Side-chain replacements in an antibody against an ASCH domain-containing protein

The target was an ASCH domain-containing protein from Pseudomonadota: MPLKVIQFWSYSTGDNTLLERVLAGKKRAIVSRLHSQRPGTIDPRHFSVGEEAMVQDAQQRLRGRIRVTDIYQAAFAAIPEKLWQAEGCCDAEHLQAVMRHGWPDELLDEDYVFLAMHFELVEVISD

The starting antibody Fv, numbered sequentially along each chain, was: VH: DVKLVESGGGLVKPGGSLKLSCAASGFTISSYHMSWVRQTPEKRLEWVAIIQKSDGRTYYSDSVKGRFTISRDNAKNTLYLQMSSLKSEDTAMYYCTRFGDLSDPGRALDYWGQGTSVTVSS VL: DIQMTQSPASLSASVGETVTITCRASGNIDNGLAWYQQKQGKSPQLLVYNANNLADGVPSRFSGSGSGTQYSLKINSLQPEDFGSYYCQHTVGARQTFGGGTKLEIK

This is the structural model for those sequences.
């Protein structure tokens, strides 16, 4: 069975900034909305801990392989240290600001719950 | 019992201003997302503005952004909509609404006021 | 943005009949859909939330169903008090998107 393929979204068209942070080991988690999944977004509910996946850039080229290490629901008001560290943020408030920027239409408050998926980089694929 | 009572509607000329009020009882207004929804003469429902629970962040539909301001007074348990630069397209019945709790009943507007009518006409 | 397409725009039916109103979303809304009833001269009132949960006090002849992008409101054995307008709604964060409405009239 072929591995699942993940494309990391950028808020700019054709921008591989998030992918490059994954390949550099600087981004080791994602956050995802609990509901209203859209095509091309990562849905942690479709993965299992220990599962491997291929990582694709904005030009649909395979660039690496990751292994999922943790999947859980988290609260916006109580972001775990491991999560904002894995996102490369300096604290929980920094990740909150990143989430507000990425989800400008979400009502992010004390009761907001989202999905987190941690992963580790297994392989970087050279040209 | 949860109750929402709007007031302040009326007839106003284009370019004018009007402030709507919504008196809430039976719950603490700052503990819920609160919104204004309007119903046009054609009976379409349109979102106007939201004020987020707790920290009070505000959100506006594109059609009113820059012209309308949603606010609340927690001591008076009252929601407001300050409308400025009114246009004929703003003619509608304006409803004060409350979002349900995310756990119960989810993402719905669980209480609506009776509405206050705004007519913008030369 | 998610757009909601509600059909039919109007419907004539007799007391005792069963009717179905549909709402289609332009993308997957994961059951984040509500139905409202508006009787003539009154404000809208919540009927169904999260696609298939009846609000308090709503008769069991109403039911909501659907998943993904396709949702329906079914009214079994219509009663005289059921005539009026019906609206579906999806909320994505701050943005509230309403269907165009269905006017249900007595035949």
């Amino acid at each position: 069975m072929p591995l699942k393929v993940i494309q990391f979204w950028s808020y700019s068209t054709g921008d591989n900034t998030l992918l490059e942070r994954v390949l550099a080991g600087k981004k080791r988690a994602i956050v995802s909305r609990l509901h209203s999944q859209r095509p091309g977004t990562i849905d942690p509910r479709h993965f299992s801990v220990g599962e491997e996946a291929m990582v694709q850039d904005a030009q649909q080229r395979l660039r690496g392989r990751i292994r999922v290490t943790d999947i859980y629901q988290a609260a916006f008001a109580a972001i775990p240290e491991k999560l904002w560290q894995a996102e490369g943020c300096c604290d929980a408030e920094h990740l909150q600001a990143v989430m507000r920027h990425g989800w400008p239409d979400e009502l992010l408050d004390e009761d907001y719950v989202f999905l987190a998926m941690h992963f580790e980089l297994v392989e970087v694929i050279s040209d | 019992d949860v109750k929402l009572v709007e007031s302040g509607g009326g007839l106003v000329k284009p370019g004018g201003s009007l402030k709507l009020s919504c008196a809430a009882s039976g719950f603490t207004i700052s503990s819920y997302h609160m919104s204004w929804v309007r119903q046009t003469p054609e009976k379409r429902l349109e979102w106007v503005a939201i004020i987020q629970k707790s920290d009070g962040r505000t959100y506006y539909s594109d059609s009113v952004k820059g012209r309308f301001t949603i606010s609340r007074d927690n001591a008076k348990n009252t929601l407001y909509l300050q409308m400025s630069s009114l246009k004929s397209e703003d003619t509608a019945m304006y409803y004060c609404t409350r979002f349900g709790d995310l756990s119960d009943p989810g993402r719905a507007l669980d209480y609506w006021g009776q509405g206050t009518s705004v007519t913008v006409s030369s | 943005d998610i757009q909601m397409t509600q059909s039919p725009a109007s419907l004539s039916a007799s007391v005792g009949e069963t009717v179905t109103i549909t709402c289609r979303a332009s993308g997957n809304i994961d059951n984040g859909l509500a139905w409202y009833q508006q009787k003539q001269g009154k404000s809208p009132q919540l009927l169904v939330y999260n696609a298939n949960n009846l609000a308090d006090g709503v008769p069991s002849r109403f039911s909501g169903s659907g998943s993904g992008t396709q949702y329906s409101l079914k009214i079994n054995s219509l009663q005289p008090e059921d005539f009026g307008s019906y609206y579906c709604q999806h909320t994505v964060g701050a943005r509230q998107t309403f269907g165009g409405g269905t006017k249900l009239e007595i035949k």

All structures and binding effects described here were computed, not measured.

The first design combined VH p.Ile50Gln and p.Lys53Pro, and ranked worse than the starting antibody. In CDR-H2, Ile50 had grazed target Leu107, while Lys53 had formed salt bridges with target Asp109 and Asp111. Proline cannot supply that charge, but the variant could not be placed reliably, so its contacts remained unknown.

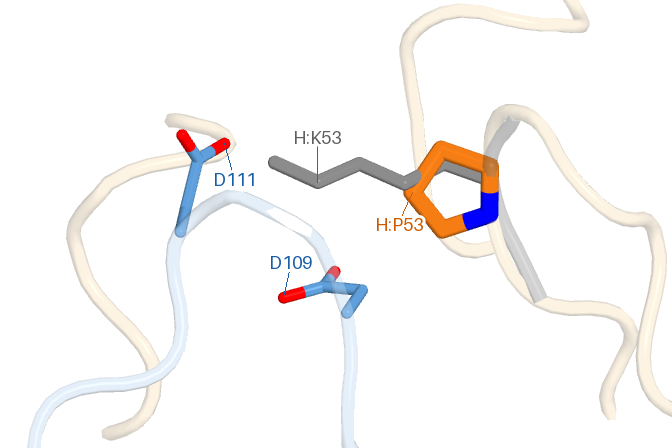
VH p.Lys53Pro, laid onto the earlier pose by target Asp109 and Asp111, with the old side chain gray, the new one orange and target residues blue. In every panel, a dashed line is a polar contact in that particular model; the text follows the consensus of the predictions, so the two can differ.

With VH p.Asp101Ser and VL p.Val92Asp, the modelled interface improved greatly. Position 101 in CDR-H3 made no stable contact either way. In CDR-L3, valine had only brushed target Arg33 and Glu106, whereas aspartate formed salt bridges with target Arg33 and Arg38. Those pairings plausibly outweighed repulsion from Glu106. This became the working design.

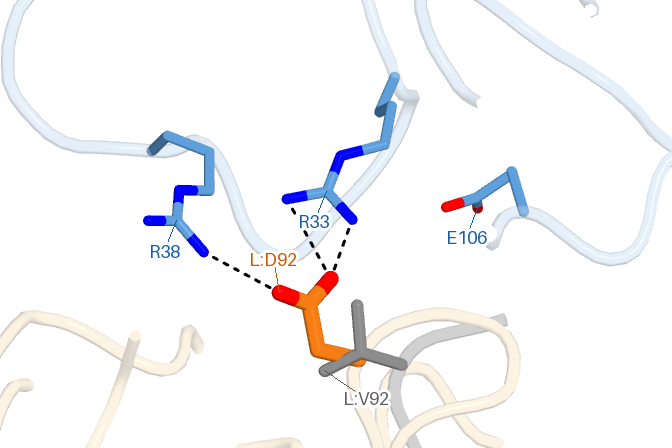
VL p.Val92Asp with target Arg33, Arg38 and Glu106.

VH p.His33Asn, in CDR-H1, was predicted to be strongly deleterious. Asparagine kept histidine's hydrogen bond to target Asp109 but no longer rested against target Leu107, suggesting that the ring's broad surface mattered. VL Asp92 also lost its bridge to target Arg33.

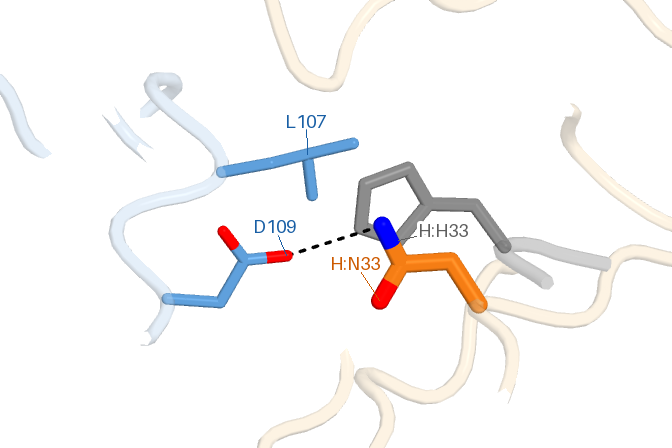
VH p.His33Asn with target Leu107 and Asp109.

Predicted affinity was higher with VH p.Leu102Arg and VL p.Gly32Gln. Neither original residue had held a steady contact. Arg102 brought positive charge to the fringe of target Asp109 and Asp111, while Gln32, in CDR-L1, settled against target His35, as did VL Asp30. Either replacement could have helped, and both entered the working design.

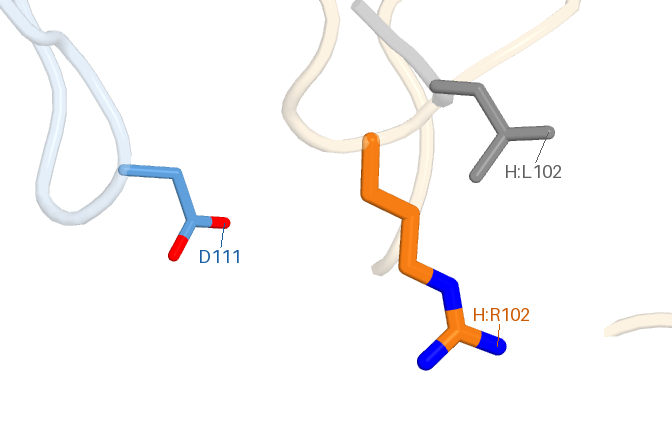
VH p.Leu102Arg near target Asp111, with the old binder laid onto the new pose.

Pairing VH p.His33Asn with VL p.Gln96Arg reduced predicted binding. Asn33 again kept the hydrogen bond to target Asp109 and gave up target Leu107. Position 96 engaged the target with neither side chain, but neighbouring VL Arg95 lost its salt bridge to target Asp105.

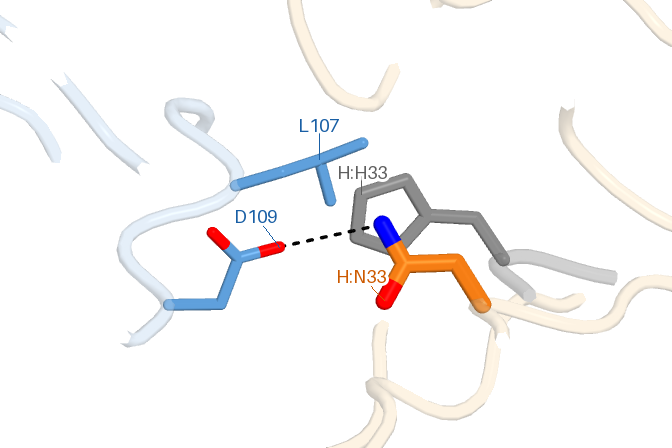
VH p.His33Asn beside target Leu107 and Asp109.

A design carrying VH p.Lys53His and VL p.Asn28Tyr ranked worse. Lysine had paired with the target's acidic cluster of Asp109, Glu110 and Asp111; histidine, shorter and mostly uncharged, reached only Asp109, with a hydrogen bond. Tyr28 merely skimmed target Ser36 and Gln37, adding little to asparagine's faint contact with Gln37.

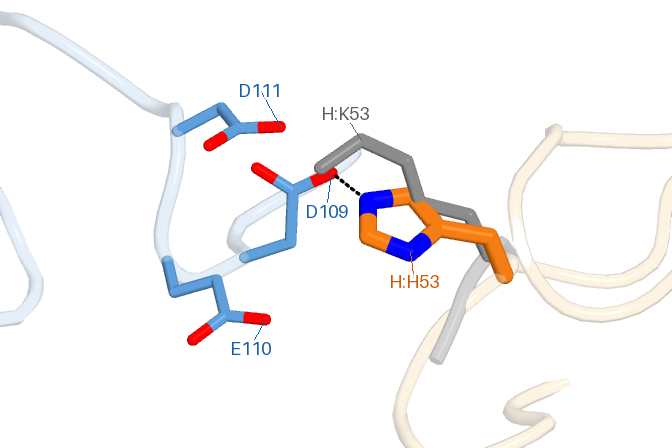
VH p.Lys53His with target Asp109, Glu110 and Asp111.

The modelled interface deteriorated sharply with VH p.Arg57Lys and VL p.Gly93Tyr. Arg57 had lain against target Arg100 despite their like charges, whereas lysine just grazed target Pro104. Tyrosine pressed against target His35, Asp105 and Glu106, where glycine had made only light contact. The pose shifted and the bridge from VL Asp92 to target Arg33 disappeared, perhaps because the ring needed too much room.

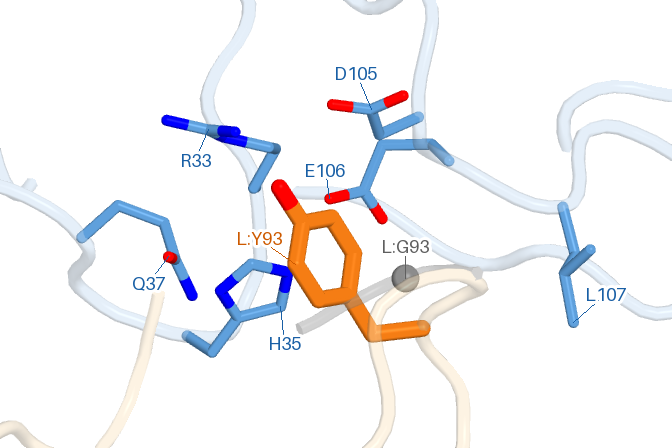
VL p.Gly93Tyr with target Arg33, His35, Gln37, Asp105, Glu106 and Leu107.

VL p.His90Leu and p.Gly93Val together gave much lower predicted affinity. Position 90 had no lasting target contact before or after. Val93 leaned on target His35, but VL Asp92 again lost target Arg33, and VH His33 lost target Leu107. This part of CDR-L3 may need glycine's small size or flexibility, although position 93 was never changed alone.

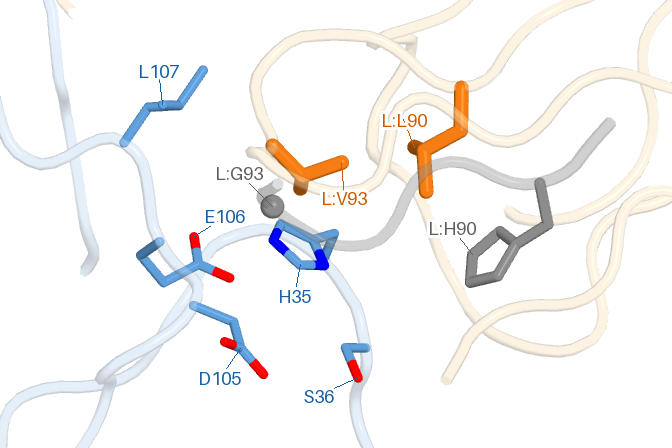
VL p.Gly93Val and p.His90Leu with target His35, Ser36, Asp105, Glu106 and Leu107.

VL p.Ile29Ala was predicted to be beneficial. Isoleucine had made no steady target contact, and alanine only brushed target Ser36. However, adjacent VL Asp30 gained a hydrogen bond to the Ser36 backbone, and VH Pro105 met target Leu107. The smaller side chain may have let CDR-L1 settle closer. The working design took on this replacement.

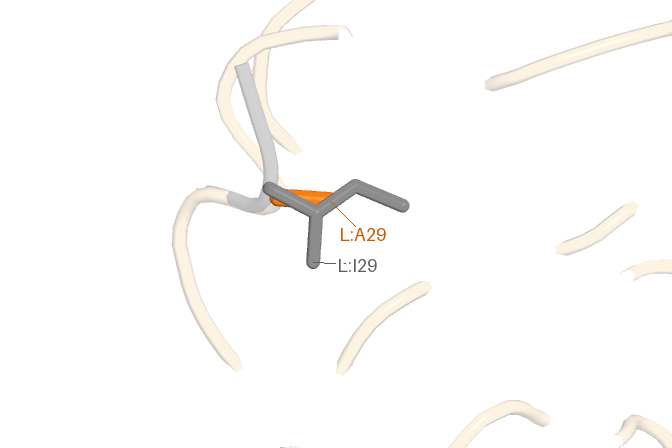
VL p.Ile29Ala, with no target residue close enough to be drawn.

Combining VH p.His33Asn and p.Gln52Asn lowered predicted affinity. Position 33 traded contact with target Leu107 for a hydrogen bond to target Asp109. Asn52 retained glutamine's hydrogen bond to the backbone of target Leu108, but not its contacts with Leu107 and Asp109. VH Lys53 also lost its bridges to target Asp109 and Glu110.

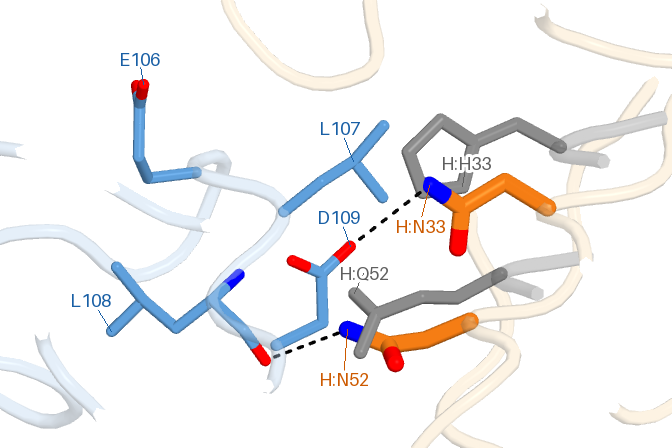
VH p.Gln52Asn and p.His33Asn with target Glu106, Leu107, Leu108 and Asp109.

On its own, VH p.Lys53His ranked far worse. Histidine touched target Asp109 and Glu110 and hydrogen-bonded to the former, but lysine's salt bridges were gone, as was the hydrogen bond from VH Ser54 to Glu110. The acidic cluster appeared to need a positive charge, and polarity alone was a poor substitute.

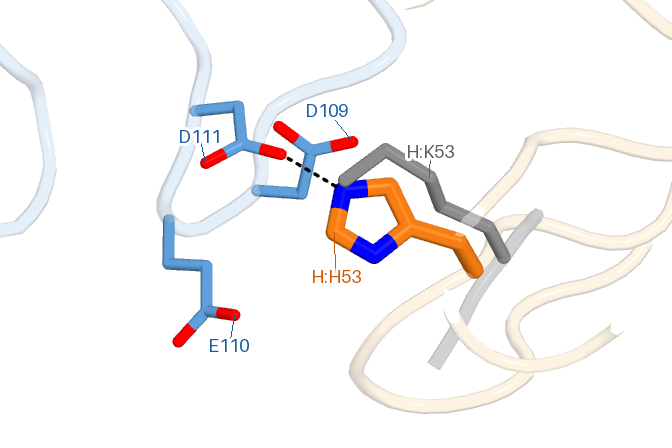
VH p.Lys53His facing target Asp109, Glu110 and Asp111.

Predicted binding was essentially unchanged by VH p.Gln52Asn alone. The shorter amide preserved the hydrogen bond to the target Leu108 backbone while withdrawing from Leu107 and Asp109. New contacts may have compensated: VH Phe99 met target Leu107, and VH Asp55 paired with target Arg100. The working design kept glutamine.

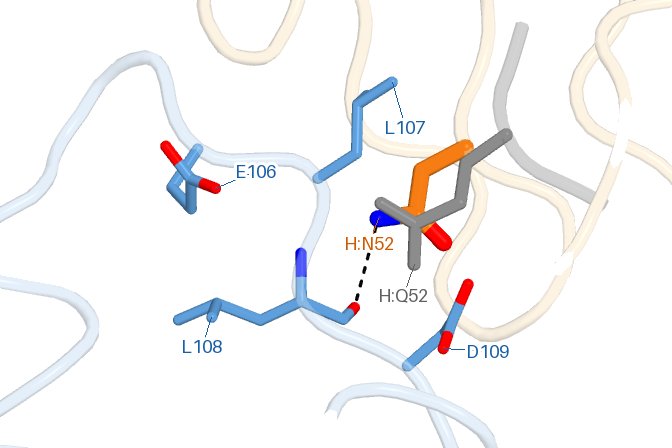
VH p.Gln52Asn with target Glu106, Leu107, Leu108 and Asp109.

When VH p.Gln52Asn came with p.Phe99Leu, the modelled interface deteriorated. Asn52 behaved as before, and Leu99 only grazed target Leu107. Phe99 had no steady contact in the working design, but it had covered Leu107 when Asn52 was introduced alone. Leucine may have been too small to compensate in that way.

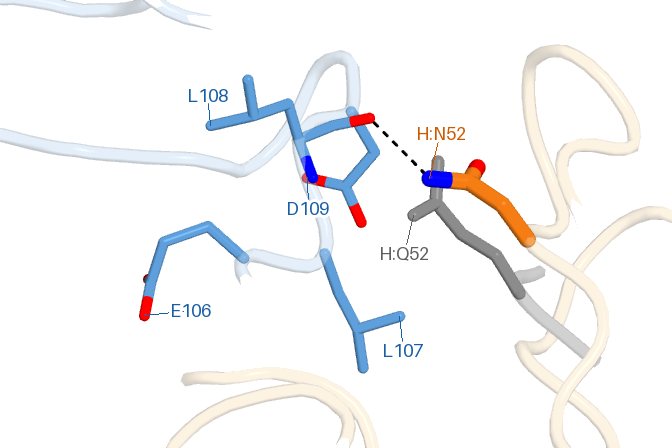
VH p.Gln52Asn beside target Glu106, Leu107, Leu108 and Asp109.

VH p.His33Asn with p.Pro105Ser was predicted to be highly deleterious. Both original rings had rested on target Leu107, and neither smaller, polar replacement did. Asn33 hydrogen-bonded to target Asp109, but the pose moved and VH Lys53 lost its bridges to target Asp109 and Glu110. Uncovering the leucine was a plausible cause.

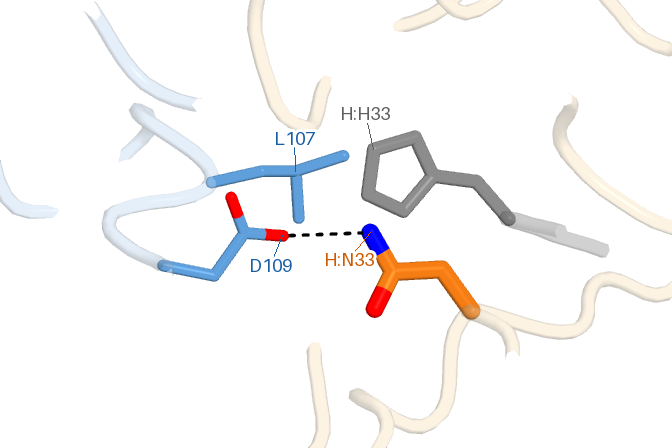
VH p.His33Asn near target Leu107 and Asp109.

The reversion VL p.Asp92Val reduced predicted binding substantially. Valine lost the salt bridge to target Arg33 and made only glancing contact with target Glu106. Relieving the repulsion there apparently did not repay the loss, which supported Asp92 as a major contributor to the earlier gain with VH Ser101.

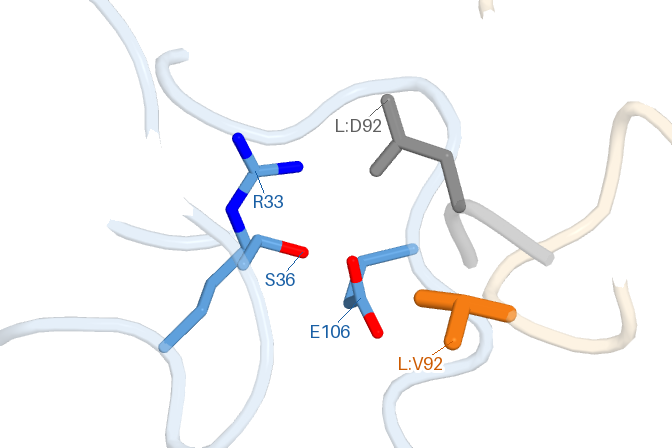
VL p.Asp92Val with target Arg33, Ser36 and Glu106.

The design with VH p.Gln52Trp and p.Lys53Arg ranked much worse. Arginine maintained lysine's bridges to the acidic cluster. Tryptophan spread across target Asp105, Glu106 and Leu107 but lacked glutamine's hydrogen bond to the Leu108 backbone, and VH Tyr59 lost its hold on Glu106 and Leu107. Tryptophan's bulk seemed the likelier problem, though neither replacement was tested separately.

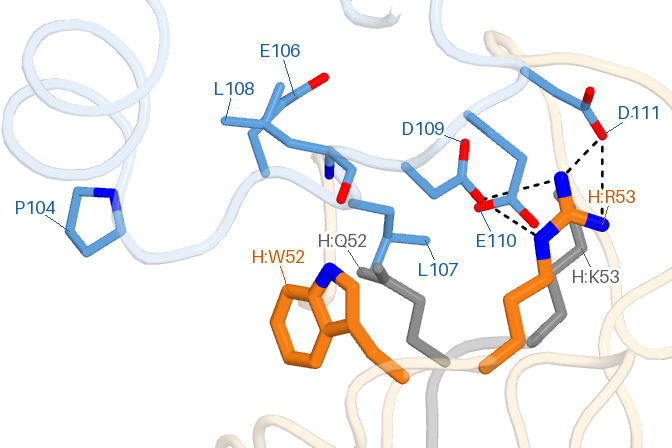
VH p.Gln52Trp and p.Lys53Arg with target Pro104, Glu106, Leu107, Leu108, Asp109, Glu110 and Asp111.

The best design overall carried VH p.Asp101Ser and p.Leu102Arg with VL p.Ile29Ala, p.Gly32Gln and p.Val92Asp. It ranked far better than the start, and its interface was predicted with confidence.

Its sequence was: VH: DVKLVESGGGLVKPGGSLKLSCAASGFTISSYHMSWVRQTPEKRLEWVAIIQKSDGRTYYSDSVKGRFTISRDNAKNTLYLQMSSLKSEDTAMYYCTRFGSRSDPGRALDYWGQGTSVTVSS VL: DIQMTQSPASLSASVGETVTITCRASGNADNQLAWYQQKQGKSPQLLVYNANNLADGVPSRFSGSGSGTQYSLKINSLQPEDFGSYYCQHTDGARQTFGGGTKLEIK

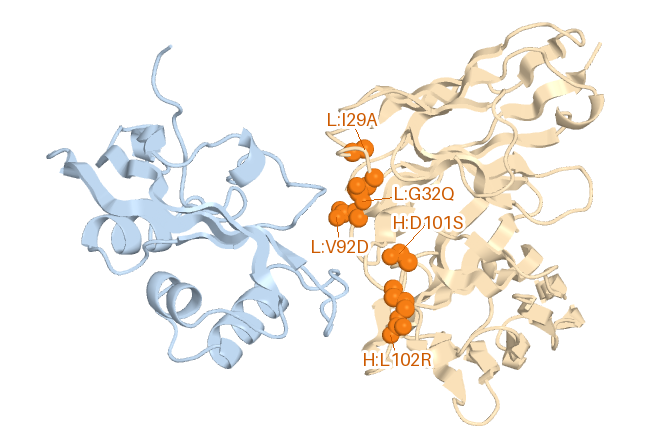
The final complex, with the target pale blue, the binder pale orange and side chains that differ from the start as orange spheres.

Against this target, the predictions favored matching charges on either side of a well-covered Leu107. Single replacements gave the clearest support to positively charged VH Lys53 facing target Asp109, Glu110 and Asp111, negatively charged VL Asp92 facing target Arg33, and the ring of VH His33 against Leu107. VH Tyr59, VH Pro105 and VL Ala94 also covered that leucine, while VL Arg95 paired with target Asp105. At VH position 52, either glutamine or asparagine supplied an amide for the target Leu108 backbone. Around target His35 and Ser36, the models preferred a small residue at VL position 29, alongside polar Asp30 and Gln32.

The predictions argued against removing the charge at VH position 53 or VL position 92, and against asparagine at VH position 33. Less certainly, because the evidence came from paired replacements, they also discouraged a bulky aromatic at VH position 52 and larger residues in place of VL Gly93.